The target was a mitochondrial/plastidial beta-ketoacyl-ACP reductase from Protostomia, possibly a single domain of the protein.

Target sequence: MLRSGRALPEGGAAIVNISSIVGKSGWSNAGAYAASKAGVIALTKTVAQELAHCGIRCNAVLPGWTETPMTQVTRDECRAMVASMTPLKRSAQPREIAEAVKFLCLPAASSFVTGAVMEVSGGLFM

Starting design, an 83-residue minibinder: ESIAFRLIREGRLENDDVIEDALRPLFAAPDDGDDVPTLTIVAYPDPDGDERFAPALQGIDFAEPDAPARYRDRALAILREQR

Here is the predicted structure of the unmutated complex.
């Protein structure tokens, strides 16, 4: 526990921020959202530089369309739009985003990855 | 098969659902606000070498001059607190 004076973990510590593909590409009528998510991208790179000497990596994941209970309710027109805009022709499942996050967190997989911006969007806005 | 997927399958990560569960609220909410919290996942090894995850929602107001430093320091505090 940090209150007991434990040192920061050496090696393997990682931070992953969840931005959005819209933070990279923009999207009509979503300017504040896009600006906020773009800010997360820049912040990720800043933190990666500042914490590298501590052995802490910092990366961002940029999801596109992801399945939710709401998208199931409004399905057919939304799914057609997603399929038309997304090369992989569907929304991601939340698990698919989680797996990308896990990759960035695992030192055995990504120990040399810091400051990265990983699109997990099915090709949306690439 | 990806190396990360193999490591998860071999039990190198505990709480596999923690990350997915933290992500679901982000994708369920309507996108109609100007204040969108940032989800941060802090990962660290435990004493047995397994990776642990601590999700945190962080409000970031980029209009505040010290917000980047507070975000960085909050992420560090989460990491220290989880040990």
């Amino acid at each position: 526990m940090l209150r007991s004076g434990r040192a920061l973990p050496e090696g393997g510590a990682a931070i992953v921020n969840i931005s959005s593909i819209v933070g990279k590409s923009g999207w009509s009528n979503a300017g504040a959202y896009a600006a906020s998510k773009a800010g997360v991208i820049a912040l990720t790179k800043t933190v990666a530089q500042e914490l590298a000497h501590c052995g802490i990596r910092c990366n961002a994941v940029l999801p596109g369309w992801t399945e939710t209970p709401m998208t199931q309710v409004t399905r057919d027109e939304c799914r057609a739009m997603v399929a038309s805009m997304t090369p992989l022709k569907r929304s991601a499942q939340p698990r698919e985003i989680a797996e990308a996050v896990k990759f960035l967190c695992l030192p055995a997989a990504s120990s040399f990855v810091t400051g990265a911006v990983m699109e997990v969007s099915g090709g949306l806005f690439m | 098969e990806s190396i990360a997927f193999r490591l998860i399958r071999e039990g190198r990560l505990e709480n596999d659902d923690v990350i997915e569960d933290a992500l679901r609220p982000l994708f369920a909410a309507p996108d109609d606000g100007d204040d969108v919290p940032t989800l941060t996942i802090v990962a660290y090894p435990d004493p047995d070498g397994d990776e642990r995850f601590a999700p945190a929602l962080q409000g970031i107001d980029f209009a505040e001059p010290d917000a980047p430093a507070r975000y960085r320091d909050r992420a560090l505090a989460i990491l220290r607190e989880q040990r």

The site centred on the target's A13–I18 strand, which paired with the binder's second strand. On one side, the target's P94–C105 helical surface met the binder's first helix. On the other, its S36–L51 helical surface met a binder loop and the second helix, whose end reached the target's N-terminal loop.

All structures and binding outcomes here were computed, and none came from an assay. Each trial made two swaps in the incumbent, the best binder so far, so neither swap could be judged alone.

## Trial 1: L23E and F62L

Swapping in L23E and F62L reduced predicted binding. Binder L23 had rested against target I18, I97 and A98, while binder F62 had covered target S36, G39, V40 and L43. The variant could not be placed reliably, plausibly because one nonpolar patch now faced a charge and the other a smaller side chain. The starting design remained the incumbent.

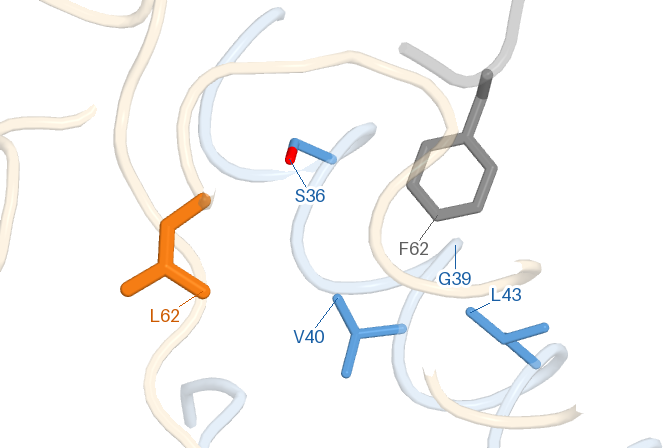
F62L laid onto the earlier pose, with the old side chain gray, the new one orange, and target S36, G39, V40 and L43 blue. These views use one predicted model apiece and draw its polar contacts as dashes; the text follows the consensus of the predictions, so the two can differ.

## Trial 2: I41M and A77V

With I41M and A77V, predicted affinity fell, and both swaps were dropped. On the pairing strand, binder I41 had shared backbone hydrogen bonding with target V16 and touched V101. Binder A77, in the second helix, had no stable partner. No dependable complex emerged, and flexible methionine may have supported the strand less well than beta-branched isoleucine.

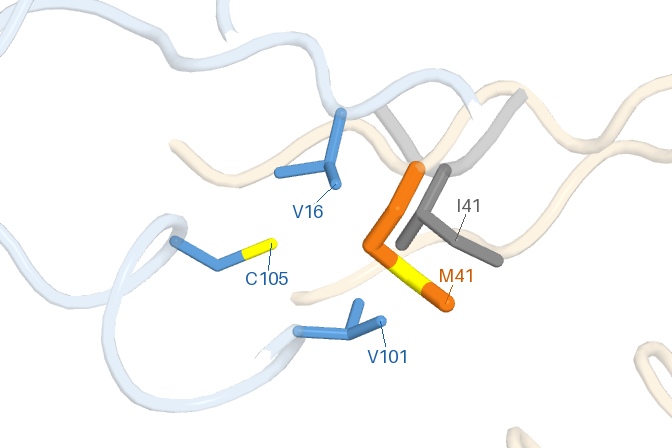
I41M beside target V16, V101 and C105.

## Trial 3: L26H and R52D

The design carrying L26H and R52D was predicted to bind more tightly and became the incumbent. In the first helix, L26 had touched target I18, whereas H26 held no consistent contact at this stage. Loop position 52 had none before or after. The binder shifted, bringing its E10 against target P107 and its L13 against C105, while contacts with target K102, Y33 and V101 were lost. The gain may have come from this repositioning, since the new side chains' own contacts did not explain it.

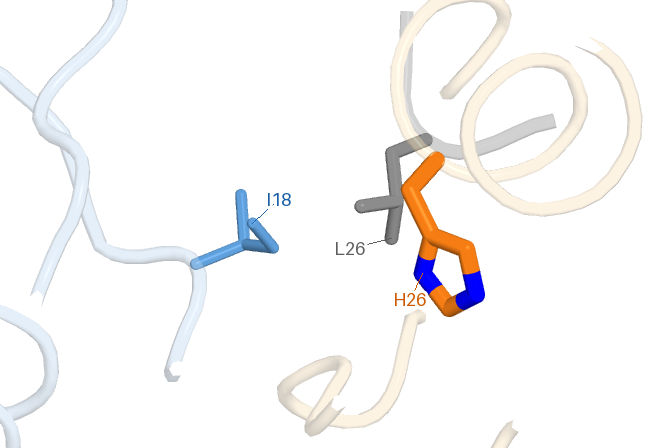
L26H beside target I18.

## Trial 4: L13M and D32L

Predicted binding was sharply reduced by L13M and D32L, and the incumbent stood. Binder loop residue L13 had nestled against target C105 and L106, while D32, in another loop, had no regular partner. The variant's placement was uncertain. A poorer fit at 13 or an exposed leucine at 32 could have contributed.

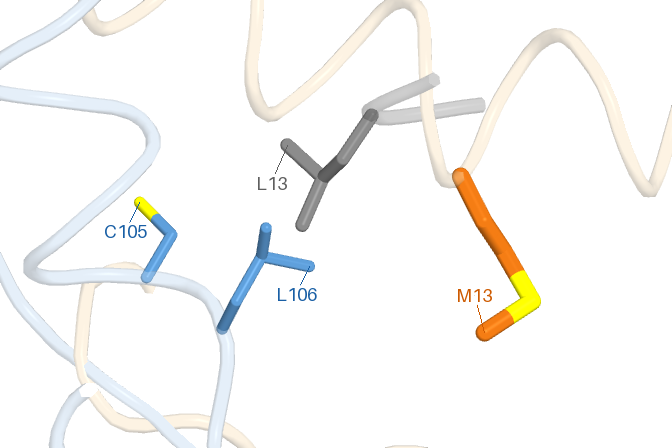
L13M laid onto the earlier pose, with target C105 and L106.

## Trial 5: T38V and A75V

Predicted affinity rose with T38V and A75V, and both were kept. Strand position 38 still met target V40, now with a methyl group in place of a hydroxyl. In the second helix, V75 reached target I15, where alanine had made no lasting contact. Binder P45, F62 and L76 also gained contacts with target G11, G39 and L8, respectively. Fuller nonpolar packing was a likely explanation.

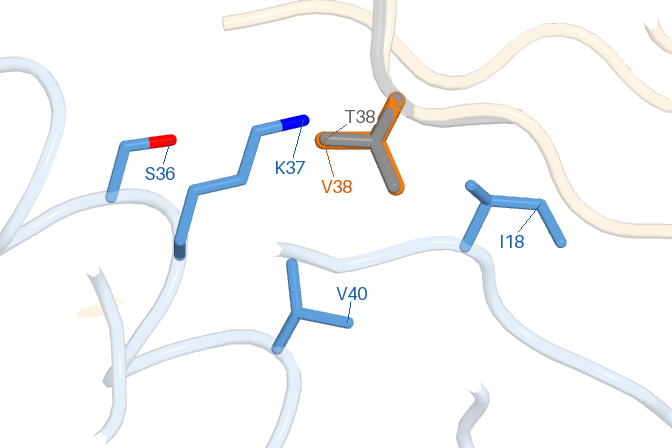
T38V among target I18, S36, K37 and V40.

## Trial 6: D16L and A28E

The first-helix swaps D16L and A28E improved predicted binding and were carried forward. Binder D16 had formed salt bridges with target R95 and K102, but sat near the negative E99. L16 lay against all three and A98. It probably relieved the repulsion while using the hydrocarbon stems of those charged side chains. Position 28 engaged nothing steadily in either form, and binder F27 lost contact with target T68.

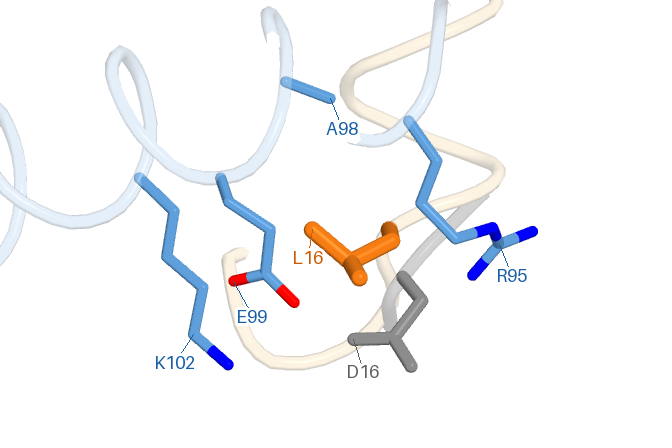
D16L among target R95, A98, E99 and K102.

## Trial 7: E10Q and R83N

Adding E10Q and R83N raised predicted affinity, giving a new incumbent. Loop position 10 kept its contact with target P107. At the binder's C-terminus, R83 had only grazed target A7, but N83 hydrogen-bonded to the backbone of A7 and L8 and touched P9. Binder E81 also gained a backbone hydrogen bond to target R6. A short, neutral amide seemed to suit this loop better than a long, positive side chain.

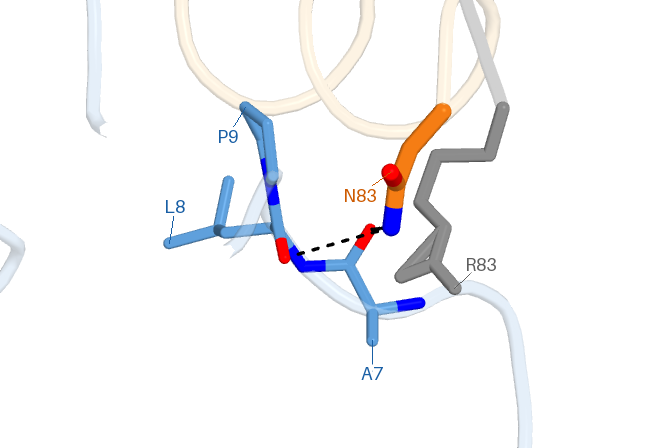
R83N beside target A7, L8 and P9.

## Trial 8: L16D and N83Y

After L16D and N83Y, predicted affinity fell steeply, so neither was retained. The restored D16 gave up leucine's helix contacts without recovering its earlier salt bridges. Y83 touched target L8 and P9 but lacked asparagine's hydrogen bonds. Contacts gained elsewhere, including binder Q10 with target G12, apparently could not compensate.

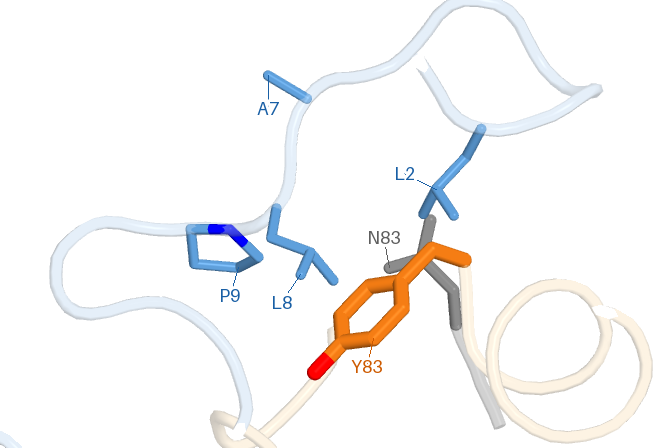
N83Y with target L2, A7, L8 and P9.

## Trial 9: E14F and A43G

The E14F and A43G variant was predicted to bind far more weakly and was set aside. Loop position 14 traded a salt bridge to target K102 for packing against K102 and L106. G43 kept the strand pairing with target A14 but lost alanine's contact with C105, and binder F62 lost target G39 and V40. The missing charge pair, the missing methyl or a floppier strand could each have mattered.

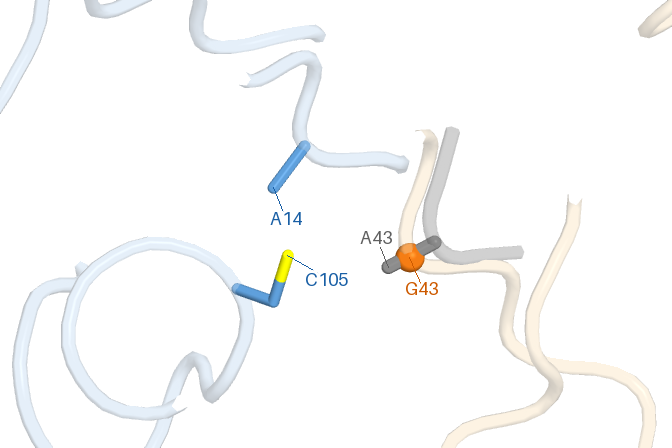
A43G beside target A14 and C105.

## Trial 10: L23A and F62D

Together, L23A and F62D greatly reduced predicted binding, leaving the incumbent in place. Binder L23 had filled a patch formed by target I18, I97, A98 and V101, and binder F62 had covered G39, V40 and L43. No trustworthy pose was found. Alanine probably left a gap, while aspartate offered charge to a nonpolar surface.

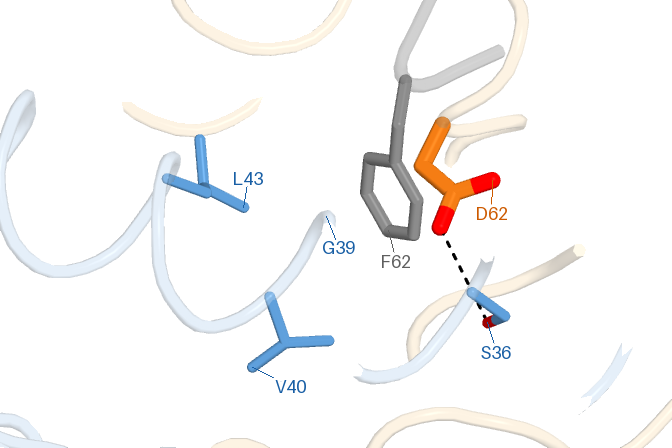
F62D with target S36, G39, V40 and L43.

## Trial 11: L23N and P45A

A large fall in predicted affinity followed L23N and P45A, and both were discarded. Binder P45, just past the pairing strand, had fitted against target P9, G11 and G12. The new complex was too uncertain to read. Asparagine was presumably too polar for the patch around position 23, and alanine lacked proline's ring and rigidity.

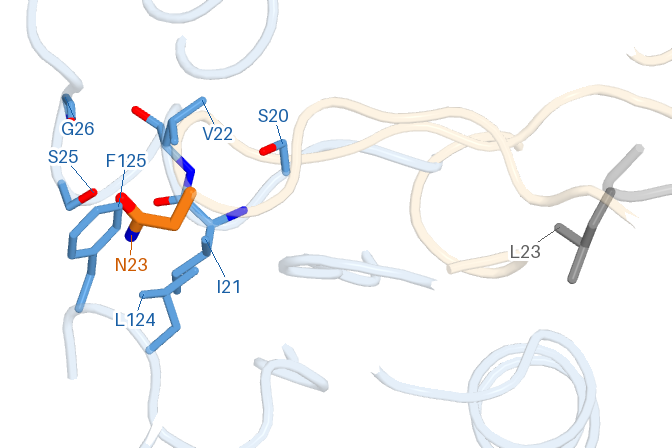
L23N laid onto the earlier pose, with target S20, I21, V22, S25, G26, L124 and F125 drawn.

## Trial 12: E28L and P45I

With E28L and P45I, the binder was predicted to bind much more weakly, and the incumbent held. Binder E28 had only brushed target P69, whereas P45 had sat against the N-terminal loop. The variant had no reliable placement. Nonpolar bulk may have been no substitute for proline's shape, although E28L could also have contributed.

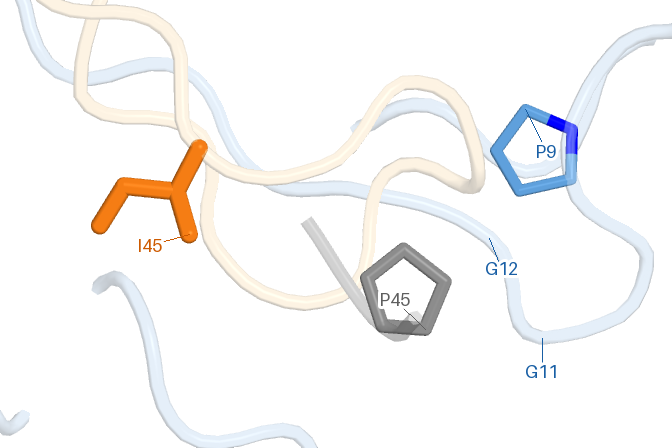
P45I laid onto the earlier pose, with target P9, G11 and G12.

## Trial 13: L13Y and L16K

The pair L13Y and L16K strongly reduced predicted binding and was not kept. No clear binding arrangement emerged. Lysine at 16 would have brought positive charge near target R95 and K102, and tyrosine at 13 may have been too bulky beside target C105 and L106.

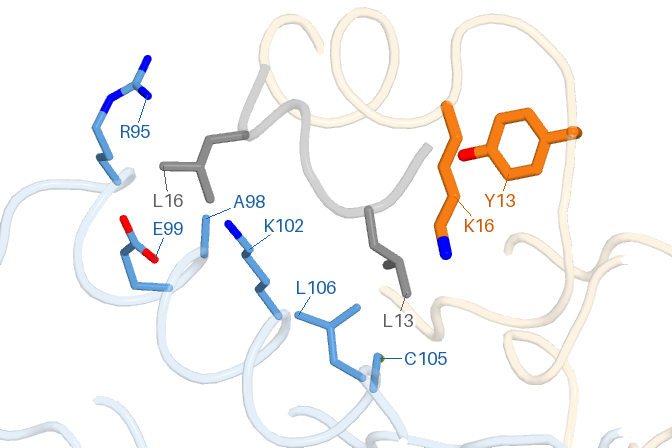
L16K and L13Y laid onto the earlier pose, with target R95, A98, E99, K102, C105 and L106.

## Trial 14: E14K and L76Q

Predicted affinity fell far below the incumbent's with E14K and L76Q, so both were dropped. The charge reversal removed the salt bridge to target K102, leaving only a glancing contact. In the second helix, Q76 kept target L51 but lost L8, and binder R80 lost its hydrogen bond to target R6. Both flanks of the interface appeared to loosen.

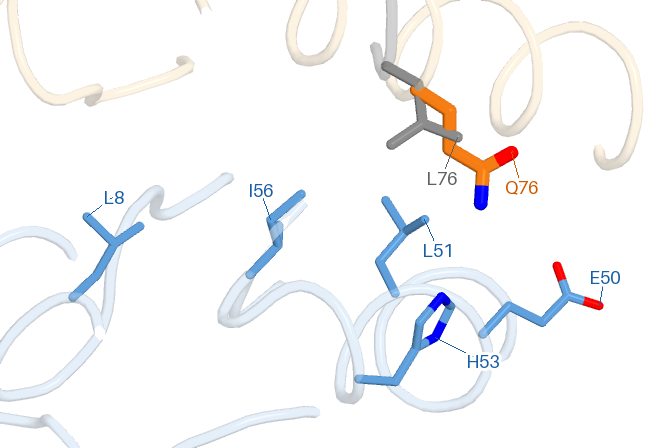
L76Q among target L8, E50, L51, H53 and I56.

## Trial 15: P45L and R72N

The swaps P45L and R72N gave much weaker predicted binding and were rejected. L45 made backbone hydrogen bonds with target G11 and G12 and reached A13 and P107, but no longer touched P9. In the second helix, N72 kept target L51 but replaced arginine's salt bridge to E50 with a hydrogen bond. The added contacts seemingly did not repay the loss of that charge pair or of proline's rigidity.

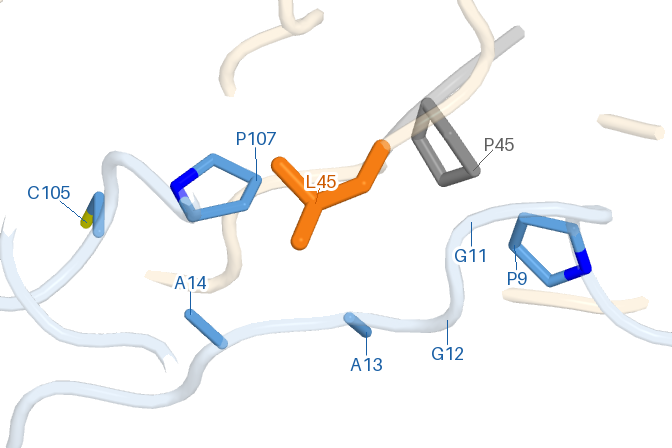
P45L among target P9, G11, G12, A13, A14, C105 and P107.

## Trial 16: A43E and E81F

Predicted binding was heavily reduced with A43E and E81F, and neither was adopted. Binder A43 had paired with target A14 and touched C105, while E81 had bonded through its backbone to target R6. The variant's pose was unresolved. Glutamate may have been too large and charged for alanine's niche, and the effect of F81 remained unclear.

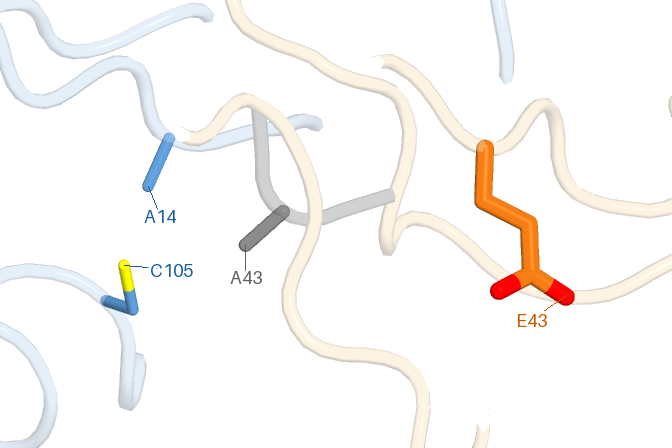
A43E laid onto the earlier pose, with target A14 and C105.

## The best design

The incumbent from trial 7 was the overall best, carrying E10Q, D16L, L26H, A28E, T38V, R52D, A75V and R83N. Its predicted binding was greatly improved over the start, and its interface was modelled with confidence.

Final sequence: ESIAFRLIRQGRLENLDVIEDALRPHFEAPDDGDDVPVLTIVAYPDPDGDEDFAPALQGIDFAEPDAPARYRDRVLAILREQN

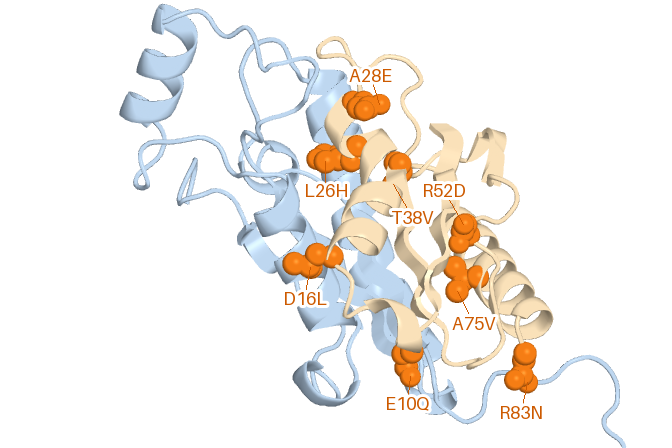
The whole final complex, with the target pale blue, the binder pale orange and side chains that differ from the start as orange spheres.

## What the target wanted

The predictions favored a binder strand paired through L39, I41 and A43 with target I18, V16 and A14, flanked by nonpolar side chains. On one flank, binder leucines 13, 16 and 23 lay along target R95–L106. On the other, binder V38, F62, V75 and L76 covered target V40, L43, I15 and L51. Small alanine suited position 43, and proline suited 45.

Around this core, the favored polar residues had specific partners: binder E14 with target K102, R72 with target E50, and N83 with the target's N-terminal backbone.

Because swaps came in pairs, these preferences remained inferences. The predictions argued against charge at 16, small or polar residues at 23, replacing L13, A43, P45 or F62, and giving up the salt bridges at 14 and 72.